Researcher: The target is a DUF4142 domain-containing protein from Cyanophyceae, with this sequence: MLKPITLFTAVLVALSTTAGCTTTNQSDQSATQPNETATQTGTTQTYPATPQSTTTPTTQNTTPISNQEFVTQATQGNLAEIELGQLAQKRAASAEVKQYAQQMITDHTQAQNQLKQLAAQKKLTVPQSVGEQNKQVAANLSKLSGADFDRAYMNQMVQDHQKTVSLFQREAEQGQDADLQAFASTKLPTLQQHLQQAQSLADKTTGTTTPSPTTTP

The starting design is a 67-residue minibinder: NDELKKELVKAYLELMRALEKYKGDEEANALKEFVIKIMDASIPPEDDEETKGKIEIFKAILEILEQ

Where does it sit?

Modeller: Every structure and outcome here is computed, and none comes from a measurement. The binder's three helices span two target patches. Helix 1, part of helix 2 and loop residue I43 meet the helical face from target A172 to P189, where binder K5 and R17 form salt bridges with target D179 and E173. Binder Y22, E27, L31 and helix 3 gather around the target's hydrophobic N-terminal helix, including L7, F8, V11 and L15.

Researcher: Take that design as the baseline. What does V9→M do?

Modeller: Predicted affinity is much lower. Binder V9, in helix 1, rests against target Q181 and A182, whereas the methionine variant has no reliable docking arrangement. A target alanine lets the helices approach closely, which may leave too little room for a longer side chain.

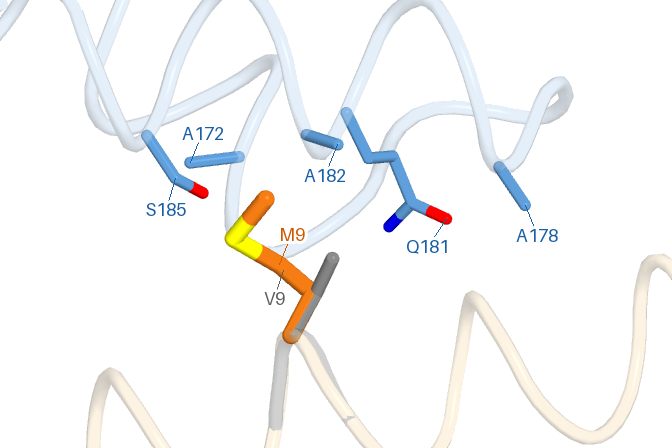
V9→M overlaid on the baseline pose near target Q181 and A182, with the old side chain gray, the new one orange and target residues blue. Each close-up shows one of several predicted models, with close polar atoms joined by dashes; the text goes by what most predictions agree on, which may be fewer bonds.

Researcher: And L13→A, one turn along?

Modeller: That is expected to hurt. Binder L13 covers target A172, and with alanine the complex becomes uncertain. A lone methyl group probably cannot reach across to such a small partner.

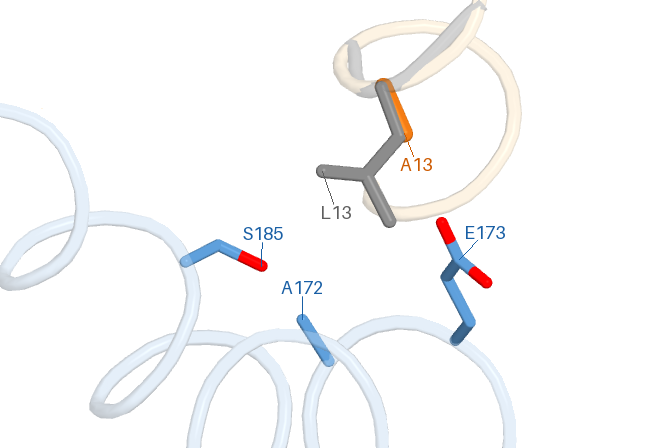
L13→A overlaid on the baseline pose, with target A172, E173 and S185.

Researcher: What about L65→Q in helix 3?

Modeller: It is predicted to be very harmful. Binder L65 lies against target L7, and the glutamine variant finds no dependable placement. Putting a polar amide against that leucine likely weakens the hydrophobic hold on the N-terminal helix.

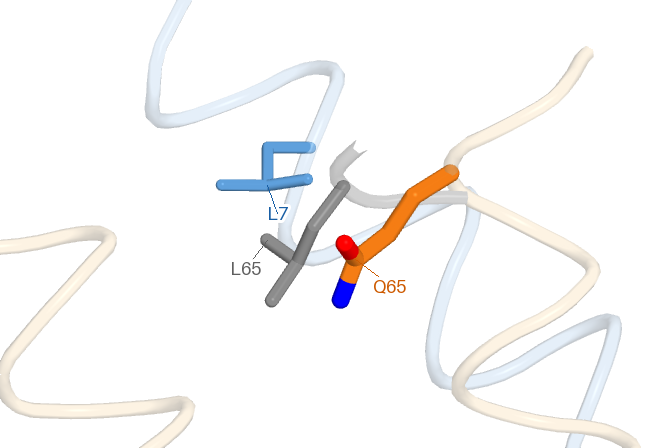
L65→Q overlaid on the baseline pose, beside target L7.

Researcher: How does K32→H fare?

Modeller: Predicted binding is reduced. Binder K32, in helix 2, has no lasting contact with the target, yet histidine leaves the docking unresolved. The contacts do not explain this.

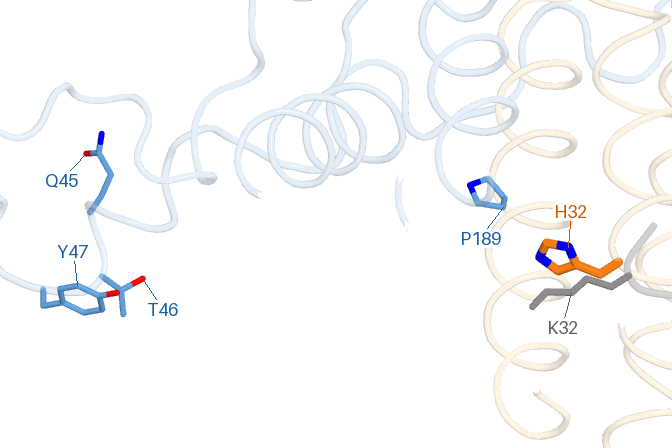
K32→H, with target Q45, T46, Y47 and P189.

Researcher: Does histidine behave differently in helix 1, as E20→H?

Modeller: Predicted affinity is lower here too. Binder E20 has no consistent target partner, and the variant has no clear pose. Glutamate favors a helix more than histidine does, so the effect could lie within the binder.

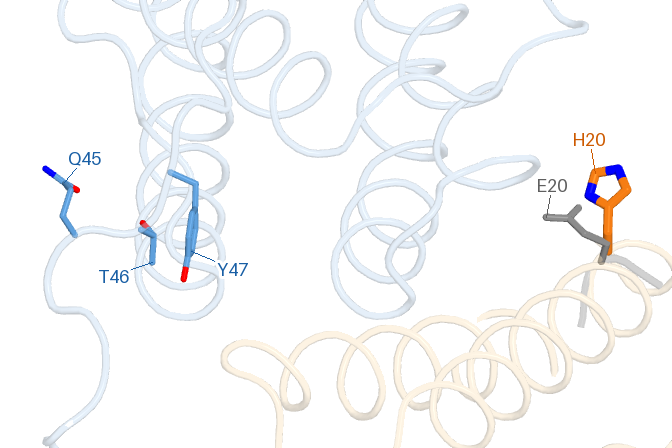
E20→H, with target Q45, T46 and Y47.

Researcher: What happens with E56→Q?

Modeller: It is predicted to be harmless, with no real gain. Neither side chain at this helix 3 position holds onto the target, but the binder shifts. Its L31, P45 and I57 pick up target L7, D179 and T18, respectively, while its E27, I61 and I64 lose packing against target I5, L15 and V11. These trades seem to cancel, and the baseline stays.

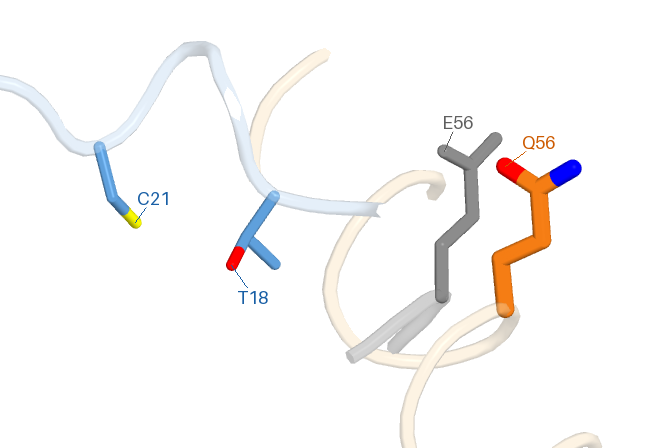
E56→Q, with target T18 and C21.

Researcher: Suppose position 13 takes a charge, with L13→D.

Modeller: The change is predicted to be harmful. The leucine's packing against target A172 gives way to an uncertain complex. Aspartate is short, poor at nonpolar packing and charged like nearby target E173, and any of these could contribute.

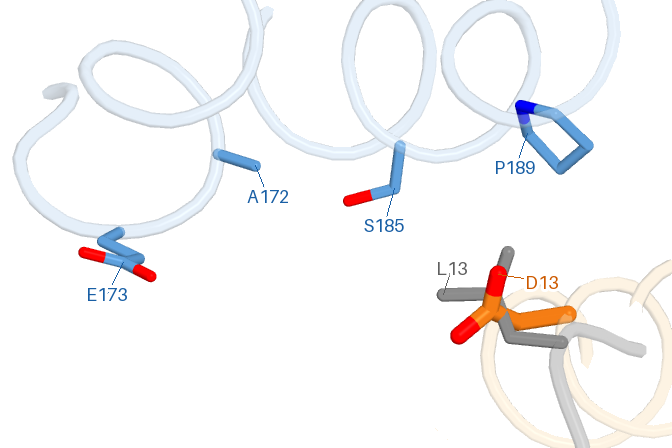
L13→D, with target A172, E173, S185 and P189.

Researcher: What about D2→K together with K23→E?

Modeller: The pair is expected to hurt. Binder D2, at the start of helix 1, sits near the like charge of target D177, so lysine looks attractive on paper. Binder K23 is in a loop and has no regular target partner. The variant docks unconvincingly, and I cannot assign that to either change alone.

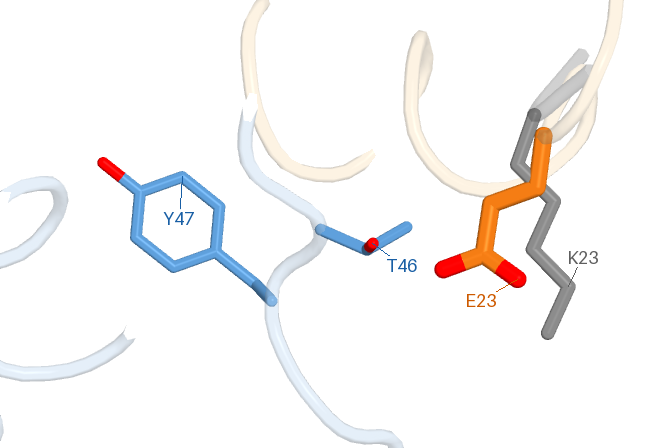
K23→E from this variant, overlaid on the baseline pose, with target T46 and Y47.

Researcher: And E20→V with I36→R?

Modeller: Predicted binding is sharply reduced, and no trustworthy pose remains. Binder I36, in helix 2, normally leans on target P189, a nonpolar ring that may suit arginine poorly. Binder E20 has no stable contact to lose, but valine is less comfortable in a helix. Either change could be responsible.

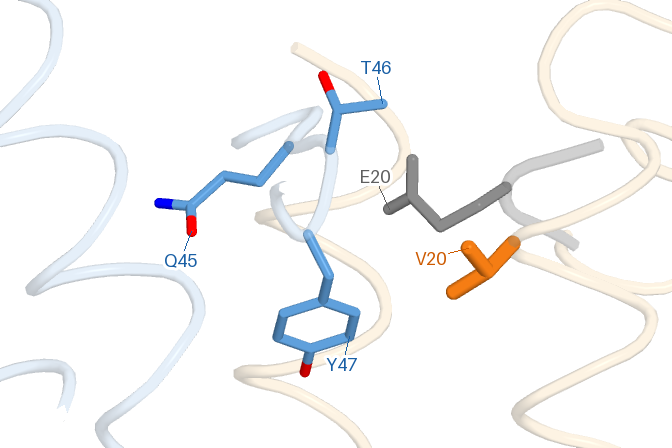
E20→V from this variant, overlaid on the baseline pose, with target Q45, T46 and Y47.

Researcher: What does D2→I do by itself?

Modeller: Predicted affinity is far lower. The change removes the like charge beside target D177, yet the binder no longer settles in a definite place. Aspartate near a helix's N-terminus often stabilizes it, and that role may outweigh any repulsion.

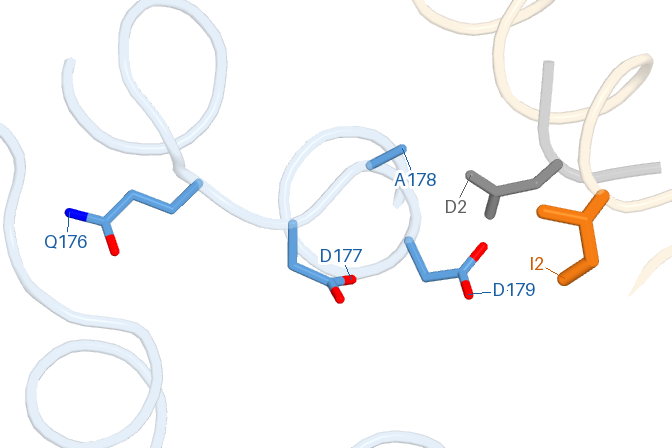
D2→I, with target Q176, D177, A178 and D179.

Researcher: How about an aromatic side chain, L13→Y?

Modeller: Predicted binding is reduced. Leucine fits against target A172, while tyrosine gives no well-defined complex and may be too bulky. With alanine and aspartate also scoring below the baseline, the position appears to want a medium-sized hydrophobic side chain.

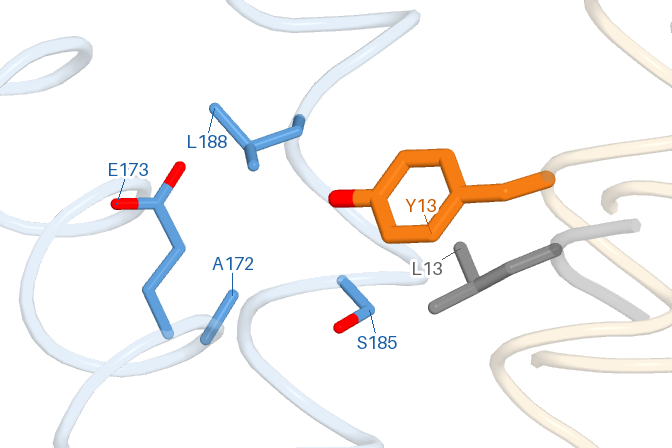
L13→Y, with target A172, E173, S185 and L188.

Researcher: What comes of combining D2→V and F34→M?

Modeller: Together they are predicted to be harmful, and the docking is again in doubt. Binder F34, in helix 2, only grazes target L15, so there is little direct packing to lose. Losing D2, the binder's acid near target D177, fits the other results at that position, but this variant cannot separate the two changes.

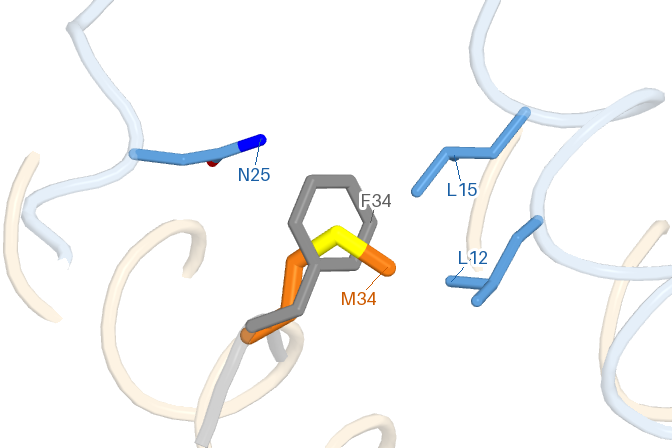
F34→M from this variant, with target L12, L15 and N25.

Researcher: And K5→F?

Modeller: That is expected to hurt badly. Binder K5 does two jobs from helix 1: it lies along target A178 and pairs its charge with target D179. Phenylalanine cannot form that salt bridge, which plausibly explains why the variant lacks a reliable pose.

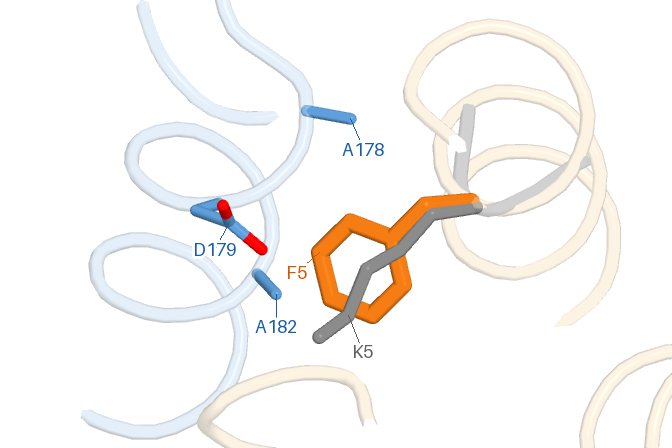
K5→F overlaid on the baseline pose, with target A178, D179 and A182.

Researcher: How does the same ring do as E20→F?

Modeller: Predicted affinity is lower. The glutamate has no fixed target partner, and phenylalanine leaves the binder's placement unclear. The contacts offer no reason, though like histidine it puts a ring where there was a flexible polar chain.

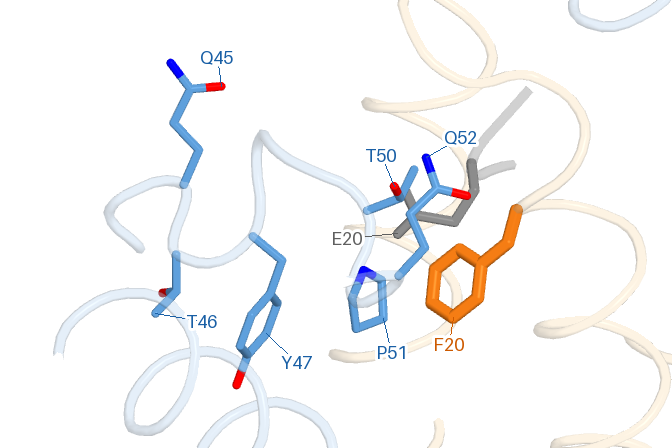
E20→F, with target Q45, T46, Y47 and T50 to Q52.

Researcher: What about K32→M?

Modeller: Predicted binding is greatly improved, and this variant becomes the baseline. Like lysine, methionine makes no persistent target contact. The pose shifts, however, so that binder K5 and I43 both pack against target D179, and binder E27 meets target P4. The benefit looks indirect, perhaps from an unbranched nonpolar chain settling helix 2. Removing the charge is not enough, since histidine is also mostly neutral.

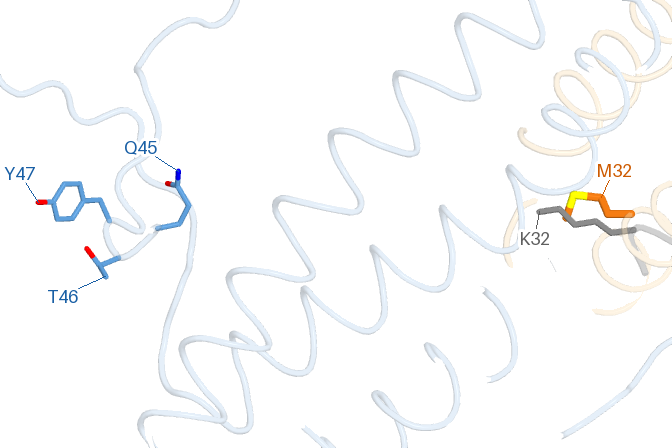
K32→M, with target Q45, T46 and Y47.

Researcher: With M32 in place, what does F34→A do?

Modeller: It is predicted to be helpful, so it is carried forward too. In the baseline, binder F34 rests on target L15. Alanine gives up that contact, and as the binder moves, its D25 also leaves target P4. Those losses do not explain a gain. Possibly the small, helix-favoring residue lets the target's N-terminal helix sit more comfortably.

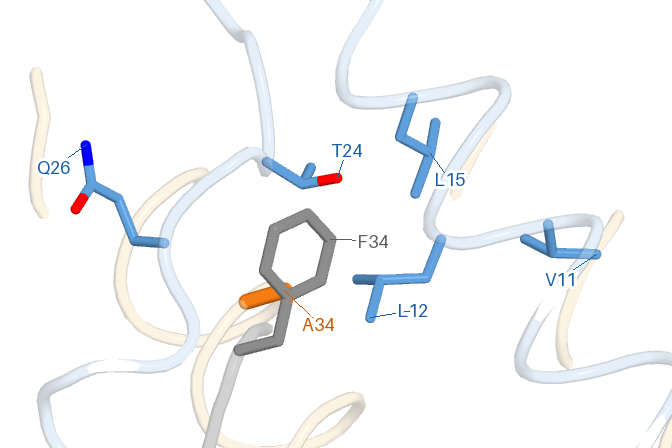
F34→A, with target V11, L12, L15, T24 and Q26.

Researcher: On that baseline, how do Y12→F and E20→Q fare together?

Modeller: Predicted affinity is higher, and both join the baseline. Binder Y12, in helix 1, packs against target S185 and T186 and hydrogen-bonds to the S185 backbone. Phenylalanine keeps the packing without that bond, in a shifted pose, suggesting that the ring matters more than the hydroxyl. Binder Q20 has no settled target contact, but unlike the earlier replacements it keeps glutamate's shape and a polar tip. Neither change can be credited alone.

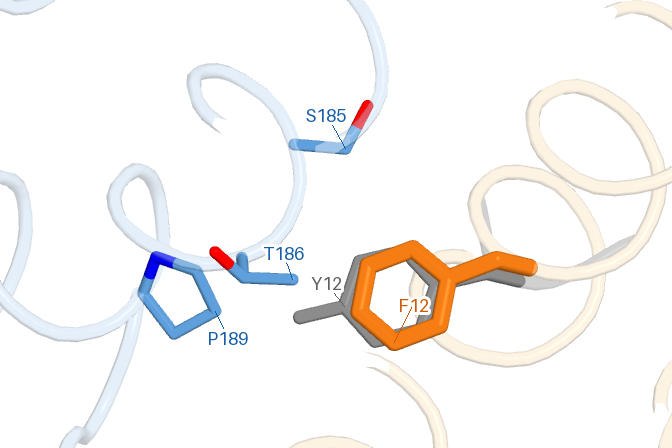
Y12→F from this variant, with target S185, T186 and P189.

Researcher: What happens with M32→I?

Modeller: Predicted binding is drastically reduced, so methionine stays. Although M32 has no steady partner on the target, isoleucine leaves no credible pose. Hydrophobicity alone therefore seems insufficient. Isoleucine branches next to the backbone and may disturb helix 2 where flexible methionine fits.

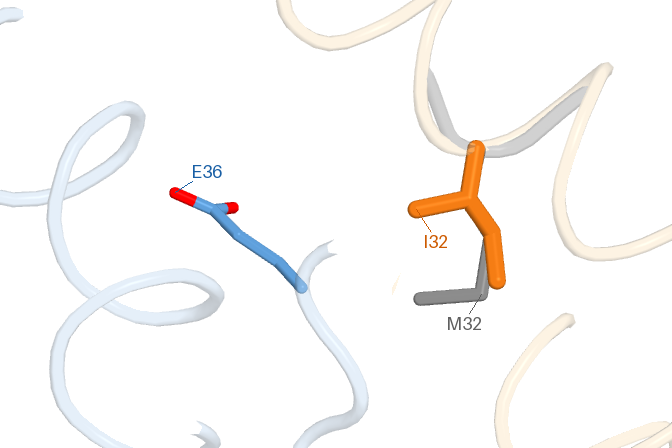
M32→I overlaid on the baseline pose, with target E36.

Researcher: Which design comes out best overall?

Modeller: The one carrying Y12→F, E20→Q, K32→M and F34→A. Its predicted binding is far better than the start's, and its modelled interface is confident. The sequence is: NDELKKELVKAFLELMRALQKYKGDEEANALMEAVIKIMDASIPPEDDEETKGKIEIFKAILEILEQ

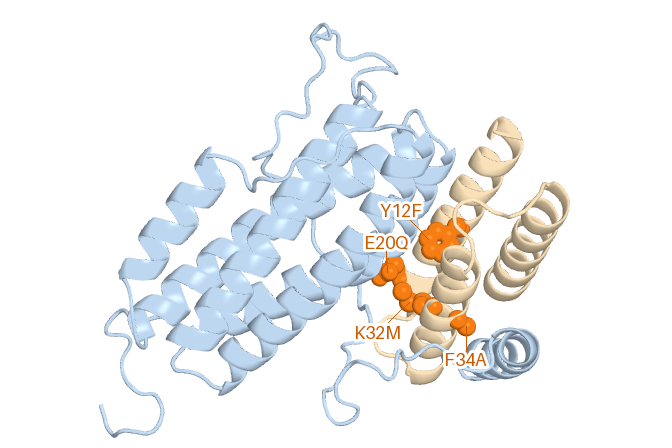
The whole final complex, with the target pale blue, the binder pale orange and side chains that differ from the start as orange spheres.

Researcher: So what does this target want from a binder?

Modeller: The predictions favor close nonpolar packing edged with complementary charges. On the face from target A172 to P189, that means a compact binder V9 against Q181 and A182, a medium-sized L13 against A172 and S185, and a ring at position 12 over S185 and T186. Binder I36, M39 and I43 extend that packing. Around it, binder K5, R17 and D40 form salt bridges with target D179, E173 and K187, respectively, although only K5 is tested by a change.

The target's N-terminal helix calls for a hydrophobic cradle. In the final model, binder Y22 and L65 meet target F8, while binder A30, L31, I38, I61 and I64 cover target L7, V11, L12 and L15.

Positions with no steady contact matter too. The predictions favor keeping the binder's D2, with methionine at 32, alanine at 34 and glutamate or glutamine at 20. They argue against lengthening V9, resizing or charging L13, swapping the charge of K5 for a ring, making L65 polar, placing a ring at 20, or putting histidine or isoleucine at 32.